The target was a protein from Glycomyces, predicted to be a SnoaL-like enzyme that catalyzes aldol condensation. Its binding site lay mainly along a helical stretch near the amino terminus and an adjacent strand, offering both polar and hydrophobic surface.

Target sequence: MTTDKKQIIRTALAELFGSGGTDALEPYLKDDFTDRGPGIVASGKDEWLEAVRRIPAADMKIEIRLLLEDGDHVTMLSRRWLPWAGHWIAAADVWRFEGDRIAEHVEVFQPIPEDAAAPVPHSLMP

Starting nanobody sequence: QVQLQESGGGLVQSGGSLRLSCAASRNNFEPGFMGWYRQAPGNQRELVASILSNGGTKYVDSVKGRFTISRDIAENTVYLQMNSLNPEDTAVYYCKGAFWNRDTLSEYWGKGTQVTVSS

Predicted starting complex, target first:
Amino acid sequence: MTTDKKQIIRTALAELFGSGGTDALEPYLKDDFTDRGPGIVASGKDEWLEAVRRIPAADMKIEIRLLLEDGDHVTMLSRRWLPWAGHWIAAADVWRFEGDRIAEHVEVFQPIPEDAAAPVPHSLMP
Amino acid sequence: QVQLQESGGGLVQSGGSLRLSCAASRNNFEPGFMGWYRQAPGNQRELVASILSNGGTKYVDSVKGRFTISRDIAENTVYLQMNSLNPEDTAVYYCKGAFWNRDTLSEYWGKGTQVTVSS
């Protein structure tokens, strides 16, 4: 049975931005799941779950520009609205699966400059 | 644009049942998250129950075993079956939906429906 990794991610994002919940994602995280990024740095599933509760994710918005699966990896390019910052960011996220479970997530982002209303770089446009 | 319309509220005696409905207007969007929130006077709005596109459901502890969320995909409608109601369930109940418009997640709220549970 082939795992639909992209659908796992989309379902998790809808819950996270809909209510701030993580129930859809939690069964898919390995116990030693790691997260590395500007917002969250976590070693272990429980540390990550605690950290994400402090983010007001239900007030954020997301526009996916690219969601690709290749082997064990899912890569996302997106725009996200950060209500506390009052601006959009361009973000890249990579999830690495081991079997049906997520072992690692890496995120980088940059603010989208206000005076450059152009869309994110071409590689983030669909 | 999606419009959400709640119905099924009303006055019921303690121990009774009500079924709330949340109908989404016809649209091309994919539902990702649908949830019921409630707000009693003087309190913050709280999540009561939610259902995801994968069928996963979540309930606040105070309603587990008494409330059931479900959906009818063909009718674009989400239901909240509320059994064994008690006066502490009295609140305005709001439907919230998060829908994928292609790759953008957009959120909508209903106007609310009153549920009053008398002792």
């Amino acid at each position: 049975m082939t795992t639909d990794k992209k659908q796992i991610i989309r379902t998790a994002l809808a819950e996270l931005f809909g209510s701030g919940g993580t129930d859809a994602l939690e069964p898919y995280l390995k116990d030693d799941f790691t997260d590395r990024g500007p917002g969250i740095v976590a070693s272990g599933k429980d540390e990550w779950l605690e950290a994400v509760r402090r983010i007001p994710a239900a007030d954020m918005k997301i526009e996916i520009r690219l969601l690709l699966e290749d082997g064990d990896h899912v890569t996302m390019l997106s725009r996200r609205w950060l209500p506390w910052a009052g601006h959009w960011i361009a973000a890249a996220d990579v999830w690495r699966f081991e079997g049906d479970r997520i072992a690692e997530h890496v995120e980088v982002f940059q603010p989208i400059p206000e005076d450059a209303a152009a869309p994110v770089p071409h590689s983030l446009m669909p | 644009q999606v419009q959400l319309q709640e119905s099924g509220g009303g006055l019921v005696q303690s121990g009774g049942s009500l079924r709330l409905s949340c109908a989404a207007s016809r649209n091309n969007f994919e539902p990702g998250f649908m949830g019921w929130y409630r707000q009693a006077p003087g309190n913050q709005r709280e999540l009561v129950a939610s259902i995801l596109s994968n069928g996963g459901t979540k309930y606040v502890d105070s309603v587990k075993g008494r409330f059931t969320i479900s959906r009818d995909i063909a009718e674009n409608t989400v239901y909240l079956q509320m059994n064994s109601l008690n006066p502490e369930d009295t609140a305005v109940y709001y439907c919230k939906g998060a829908f994928w418009n292609r790759d953008t997640l957009s959120e909508y709220w209903g106007k609310g429906t009153q549920v009053t549970v008398s002792s």

All structures and outcomes here were predicted computationally, and none was measured. Residues were numbered sequentially along each chain, without an antibody scheme.

Initially, the binder's CDR1 placed Phe33 against target Ala14, Gly18 and Ser19, while CDR2 met target Thr11 and Glu15. In CDR3, Trp100 and Leu105 covered hydrophobic surface, and Asp103 formed a salt bridge with target Arg10.

## Step 1: position 53

Changing serine 53 to aspartate in CDR2 was predicted to be advantageous, and the edit was kept. Serine had only grazed target Gln7 and Thr11. Aspartate hydrogen-bonded to both and rested against the threonine, probably because its carboxylate reached farther toward these donors.

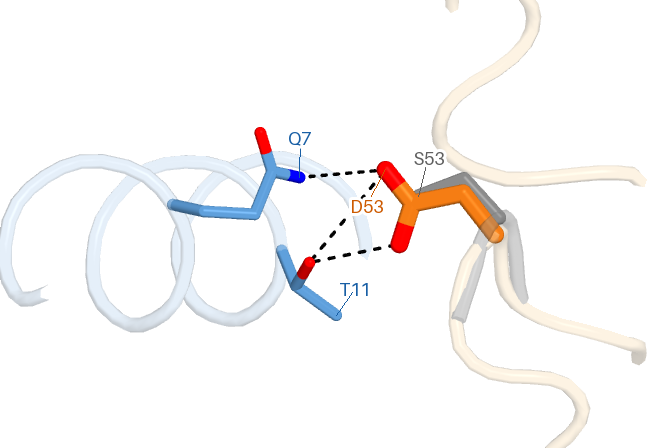
Serine 53 (gray) to aspartate (orange), with target Gln7 and Thr11 (blue). Each close-up shows one of several predicted models, with close polar atoms joined by dashes; the text goes by what most predictions agree on, which may be fewer bonds.

## Step 2: position 58

The CDR2 edit of lysine 58 to methionine ranked far worse. Lysine had lain at the edge of target Gly21 and Asp23, whereas the variant could not be placed reliably. Losing a positive charge near that aspartate may have been responsible.

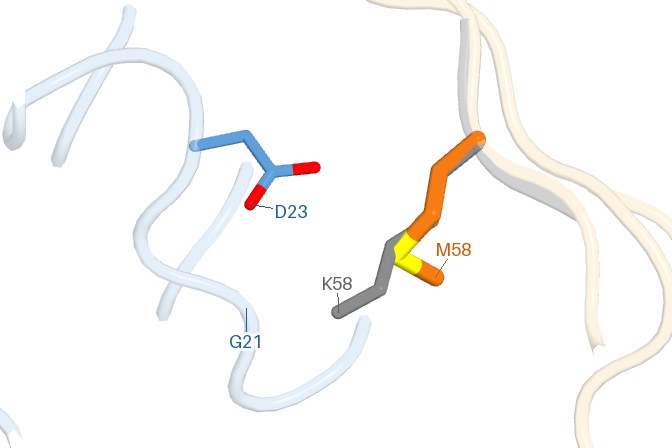
Lysine 58 to methionine, overlaid on the earlier pose beside target Gly21 and Asp23.

## Step 3: positions 53 and 107

With aspartate 53 to leucine and, in CDR3, glutamate 107 to tyrosine, computed binding went down sharply. Tyrosine settled against target Phe17 and Ile62, where glutamate had made little contact. Leucine, however, could not hydrogen-bond to target Gln7 and Thr11, and neighbouring CDR2 contacts also lapsed, which plausibly outweighed any gain.

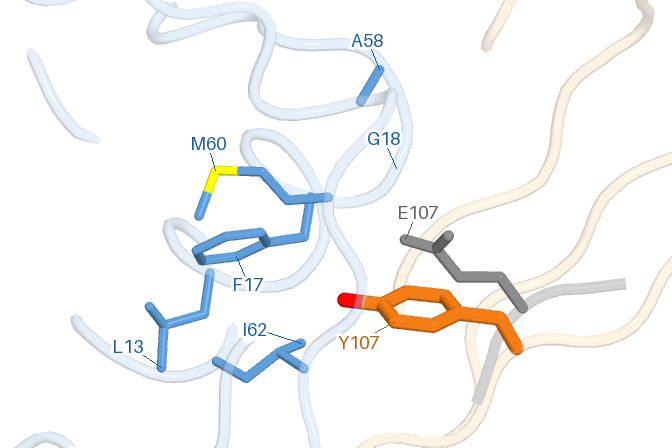
Glutamate 107 to tyrosine, near target Phe17 and Ile62.

## Step 4: positions 53 and 103

Combining aspartate 53 to tyrosine with aspartate 103 to threonine was predicted to be very damaging. No dependable pose emerged. The edits removed one carboxylate bonded to target Gln7 and Thr11 and another paired with target Arg10, and either loss could have mattered.

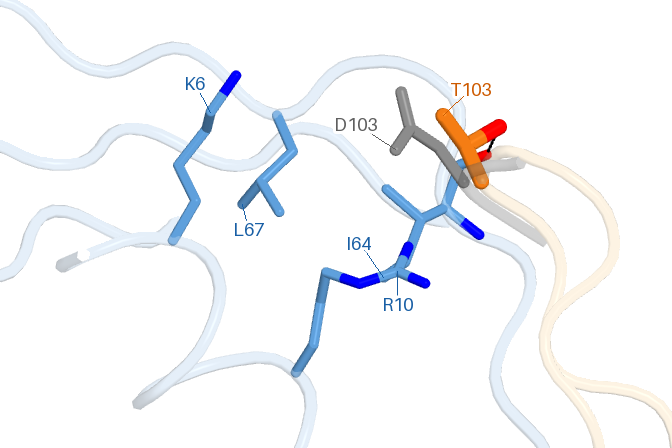
Aspartate 103 to threonine, with target Lys6, Arg10, Ile64 and Leu67.

## Step 5: positions 33 and 107

Phenylalanine 33 to tyrosine, together with glutamate 107 to alanine, ranked worse. The new ring still covered target Ala14, Gly18 and Ser19, but alanine made no lasting contact, and CDR2 lost some packing against target Thr11 and Ala24. Neither edit could be singled out.

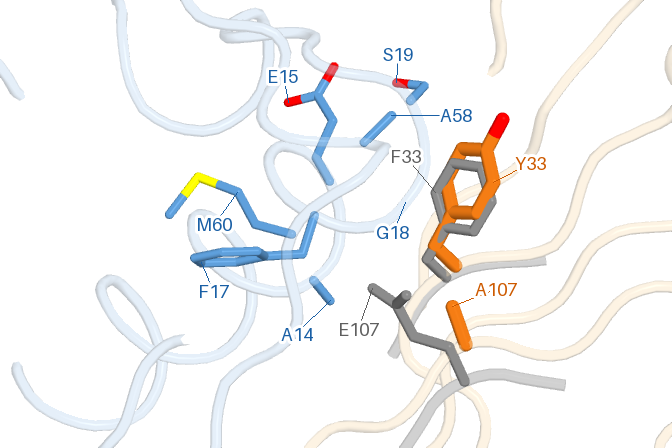
Phenylalanine 33 to tyrosine and glutamate 107 to alanine, around target Ala14, Phe17, Gly18 and Ser19.

## Step 6: positions 33 and 54

A variant carrying phenylalanine 33 to leucine and asparagine 54 to threonine was expected to be a much weaker binder. Leucine kept target Ser19 but traded Ala14 and Gly18 for Glu15. In CDR2, threonine scarcely reached target Thr11, on which asparagine had rested, and binder Asp53 lost its bond to target Gln7.

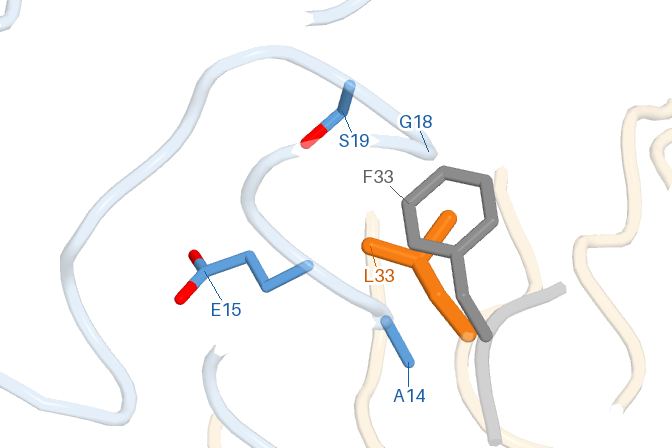
Phenylalanine 33 to leucine, with target Ala14, Glu15, Gly18 and Ser19.

## Step 7: position 33

Phenylalanine 33 to glutamine was predicted to diminish binding greatly. Hydrogen bonds to target Ser19 replaced the ring's packing across Ala14, Gly18 and Ser19. A flexible amide was apparently a poor substitute for a flat face over these small residues.

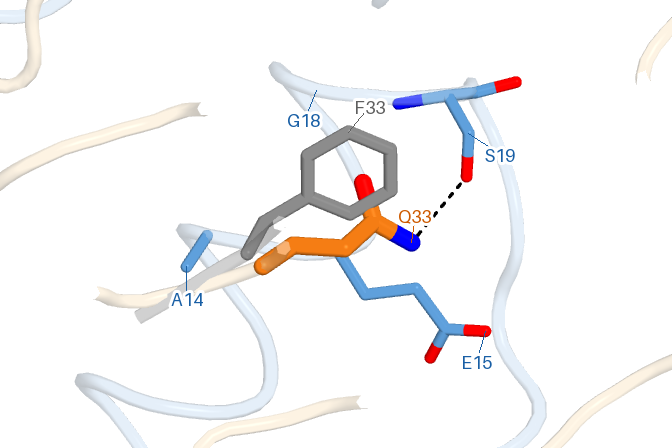
Phenylalanine 33 to glutamine, beside target Ala14, Gly18 and Ser19.

## Step 8: position 33

Made alone, phenylalanine 33 to leucine ranked worse. Leucine touched target Glu15 in place of the patch the ring had covered, suggesting that hydrophobicity was insufficient without the shape. The loss was milder than in step 6, so binder Thr54 had probably added to the damage there.

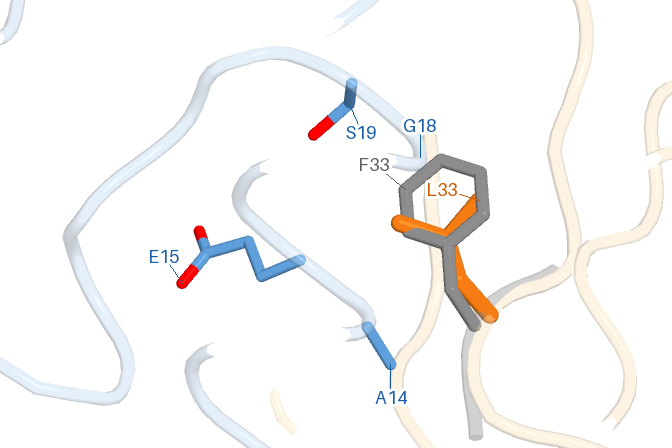
Phenylalanine 33 to leucine, near target Ala14, Glu15, Gly18 and Ser19.

## Step 9: positions 96 and 107

After the CDR3 edits lysine 96 to arginine and glutamate 107 to leucine, computed binding went up, and both joined Asp53 in the best design so far. Lysine had hydrogen-bonded to the backbone of target Gly18, and arginine's branched donor group also reached the backbones of Phe17 and Ala58. Leucine replaced a loosely engaged charge with a nonpolar contact on target Phe17. Either edit could have supplied the gain.

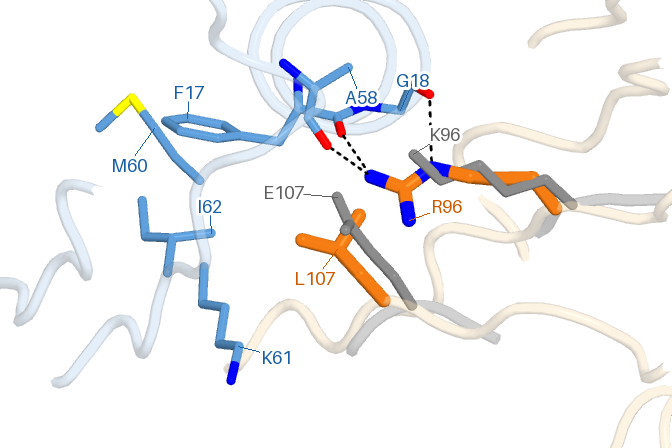
Lysine 96 to arginine and glutamate 107 to leucine, with target Phe17, Gly18 and Ala58.

## Step 10: position 33

On its own, phenylalanine 33 to tyrosine ranked worse than the best design so far. The ring's partners were unchanged, although binder Asn54 lost contact with target Thr11, as in step 5. The contacts did not clearly explain the hydroxyl's cost.

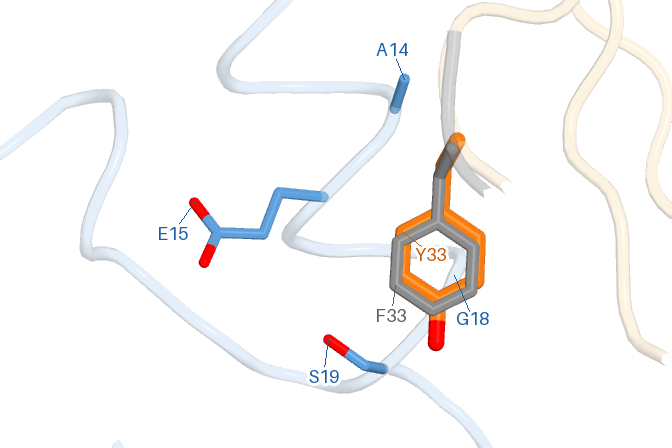
Phenylalanine 33 to tyrosine, over target Ala14, Gly18 and Ser19.

## Step 11: position 102

Arginine 102 to leucine in CDR3 was predicted to be tolerated, ranking about the same, and was not retained. Both residues reached target Arg10 through a backbone hydrogen bond, which probably made the side chain unimportant.

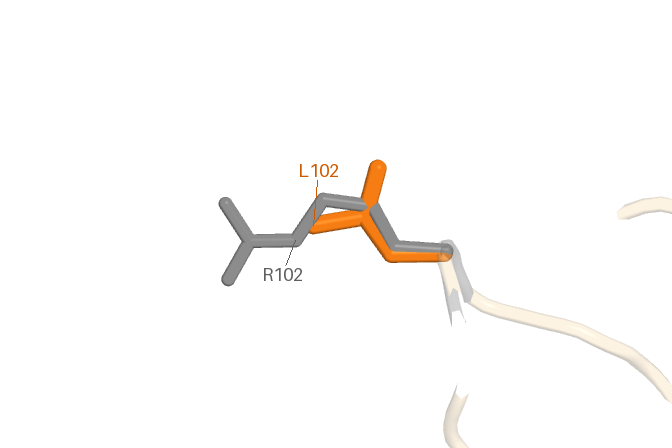
Arginine 102 to leucine, with no target residue near enough to draw.

## Step 12: positions 52 and 105

Pairing leucine 52 to isoleucine with leucine 105 to tyrosine sent computed binding steeply down. In CDR2, isoleucine kept target Glu15 but lost Thr11. Tyrosine left target Leu13, reached Phe17 and Ile62, and bonded to the Ala14 backbone. Binder Phe33, Ala98 and Trp100 each lost packing on the helix, perhaps displaced by the larger ring.

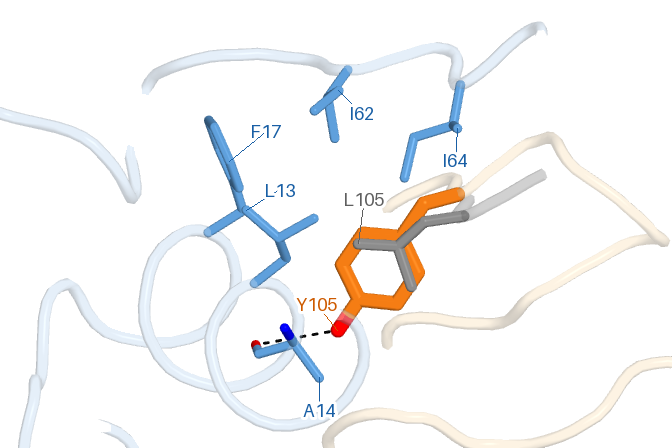
Leucine 105 to tyrosine, among target Leu13, Ala14, Phe17 and Ile62.

## Step 13: positions 33 and 52

Phenylalanine 33 to glutamine with leucine 52 to phenylalanine ranked far worse. Glutamine lay against target Ala14, Glu15 and Gly18 but lost Ser19, while binder positions 52 and 54 both gave up target Thr11. Step 7 suggested that glutamine could explain much of the decline.

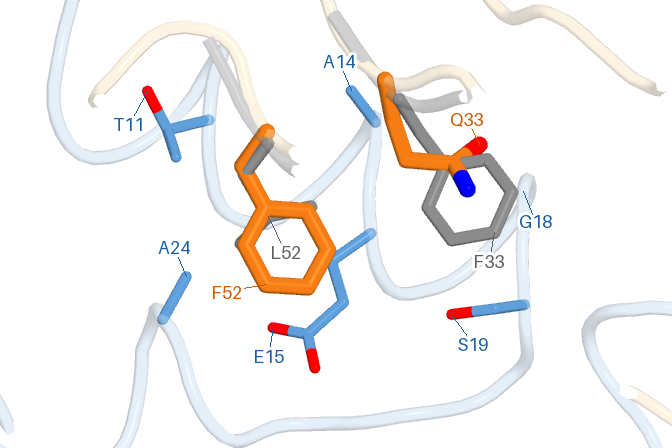
Phenylalanine 33 to glutamine and leucine 52 to phenylalanine, near target Thr11, Ala14 and Glu15.

## Step 14: positions 58 and 104

Together, lysine 58 to arginine and threonine 104 to asparagine were predicted to boost binding, and both were carried forward. Arginine turned a marginal contact with target Asp23 into a salt bridge, although binder Glu30 lost its bridge to target Arg10. CDR3 position 104 only brushed target Ile64 before and after, making arginine the likelier, though unproven, contributor.

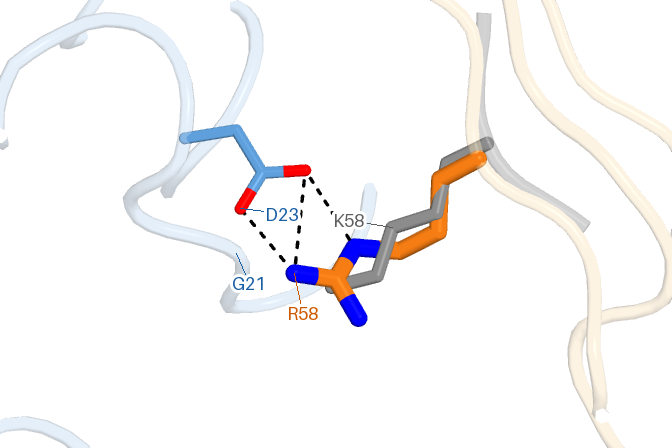
Lysine 58 to arginine, with target Gly21 and Asp23.

## Step 15: positions 52 and 58

Leucine 52 to tyrosine plus arginine 58 to valine was expected to give a far weaker binder. Tyrosine hydrogen-bonded to target Glu15 but left Thr11, and valine touched target Asp23 without being able to pair with its charge. Both losses may have contributed.

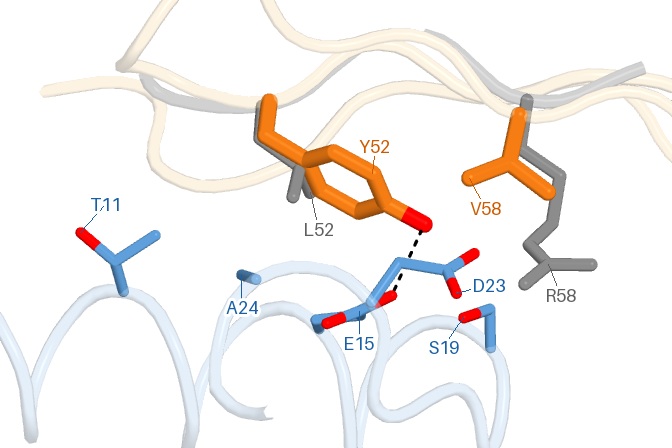
Leucine 52 to tyrosine and arginine 58 to valine, beside target Thr11, Glu15 and Asp23.

## The resulting design

The best design overall came from step 14 and ranked far better than the start, with a confidently predicted interface. Its new residues were Asp53, Arg58, Arg96, Asn104 and Leu107.

Final sequence: QVQLQESGGGLVQSGGSLRLSCAASRNNFEPGFMGWYRQAPGNQRELVASILDNGGTRYVDSVKGRFTISRDIAENTVYLQMNSLNPEDTAVYYCRGAFWNRDNLSLYWGKGTQVTVSS

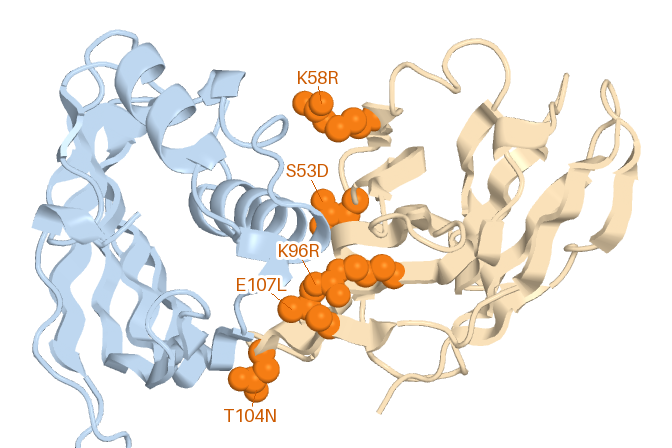
The final complex, with the target pale blue, the binder pale orange and the changed side chains as orange spheres.

The predictions favored a closely fitted hydrophobic centre. Binder position 33 needed phenylalanine over target Ala14, Gly18 and Ser19, since tyrosine, leucine and especially glutamine ranked worse. Binder Trp100 covered target Leu13, Ile64 and Leu67, leucines at 105 and 107 met target Phe17, and leucine at 52 spanned target Thr11 and Glu15.

Around this centre, they favored matched polar partners: aspartate at 53 for target Gln7 and Thr11, aspartate at 103 for target Lys6 and Arg10, arginine at 58 for target Asp23, and arginine at 96 for the target backbone. They argued against removing the charge at 58 and, on the evidence of paired edits only, against replacing either aspartate or placing aromatic rings at 52 or 105. New hydrogen bonds did not rescue variants that gave up packing on the helix.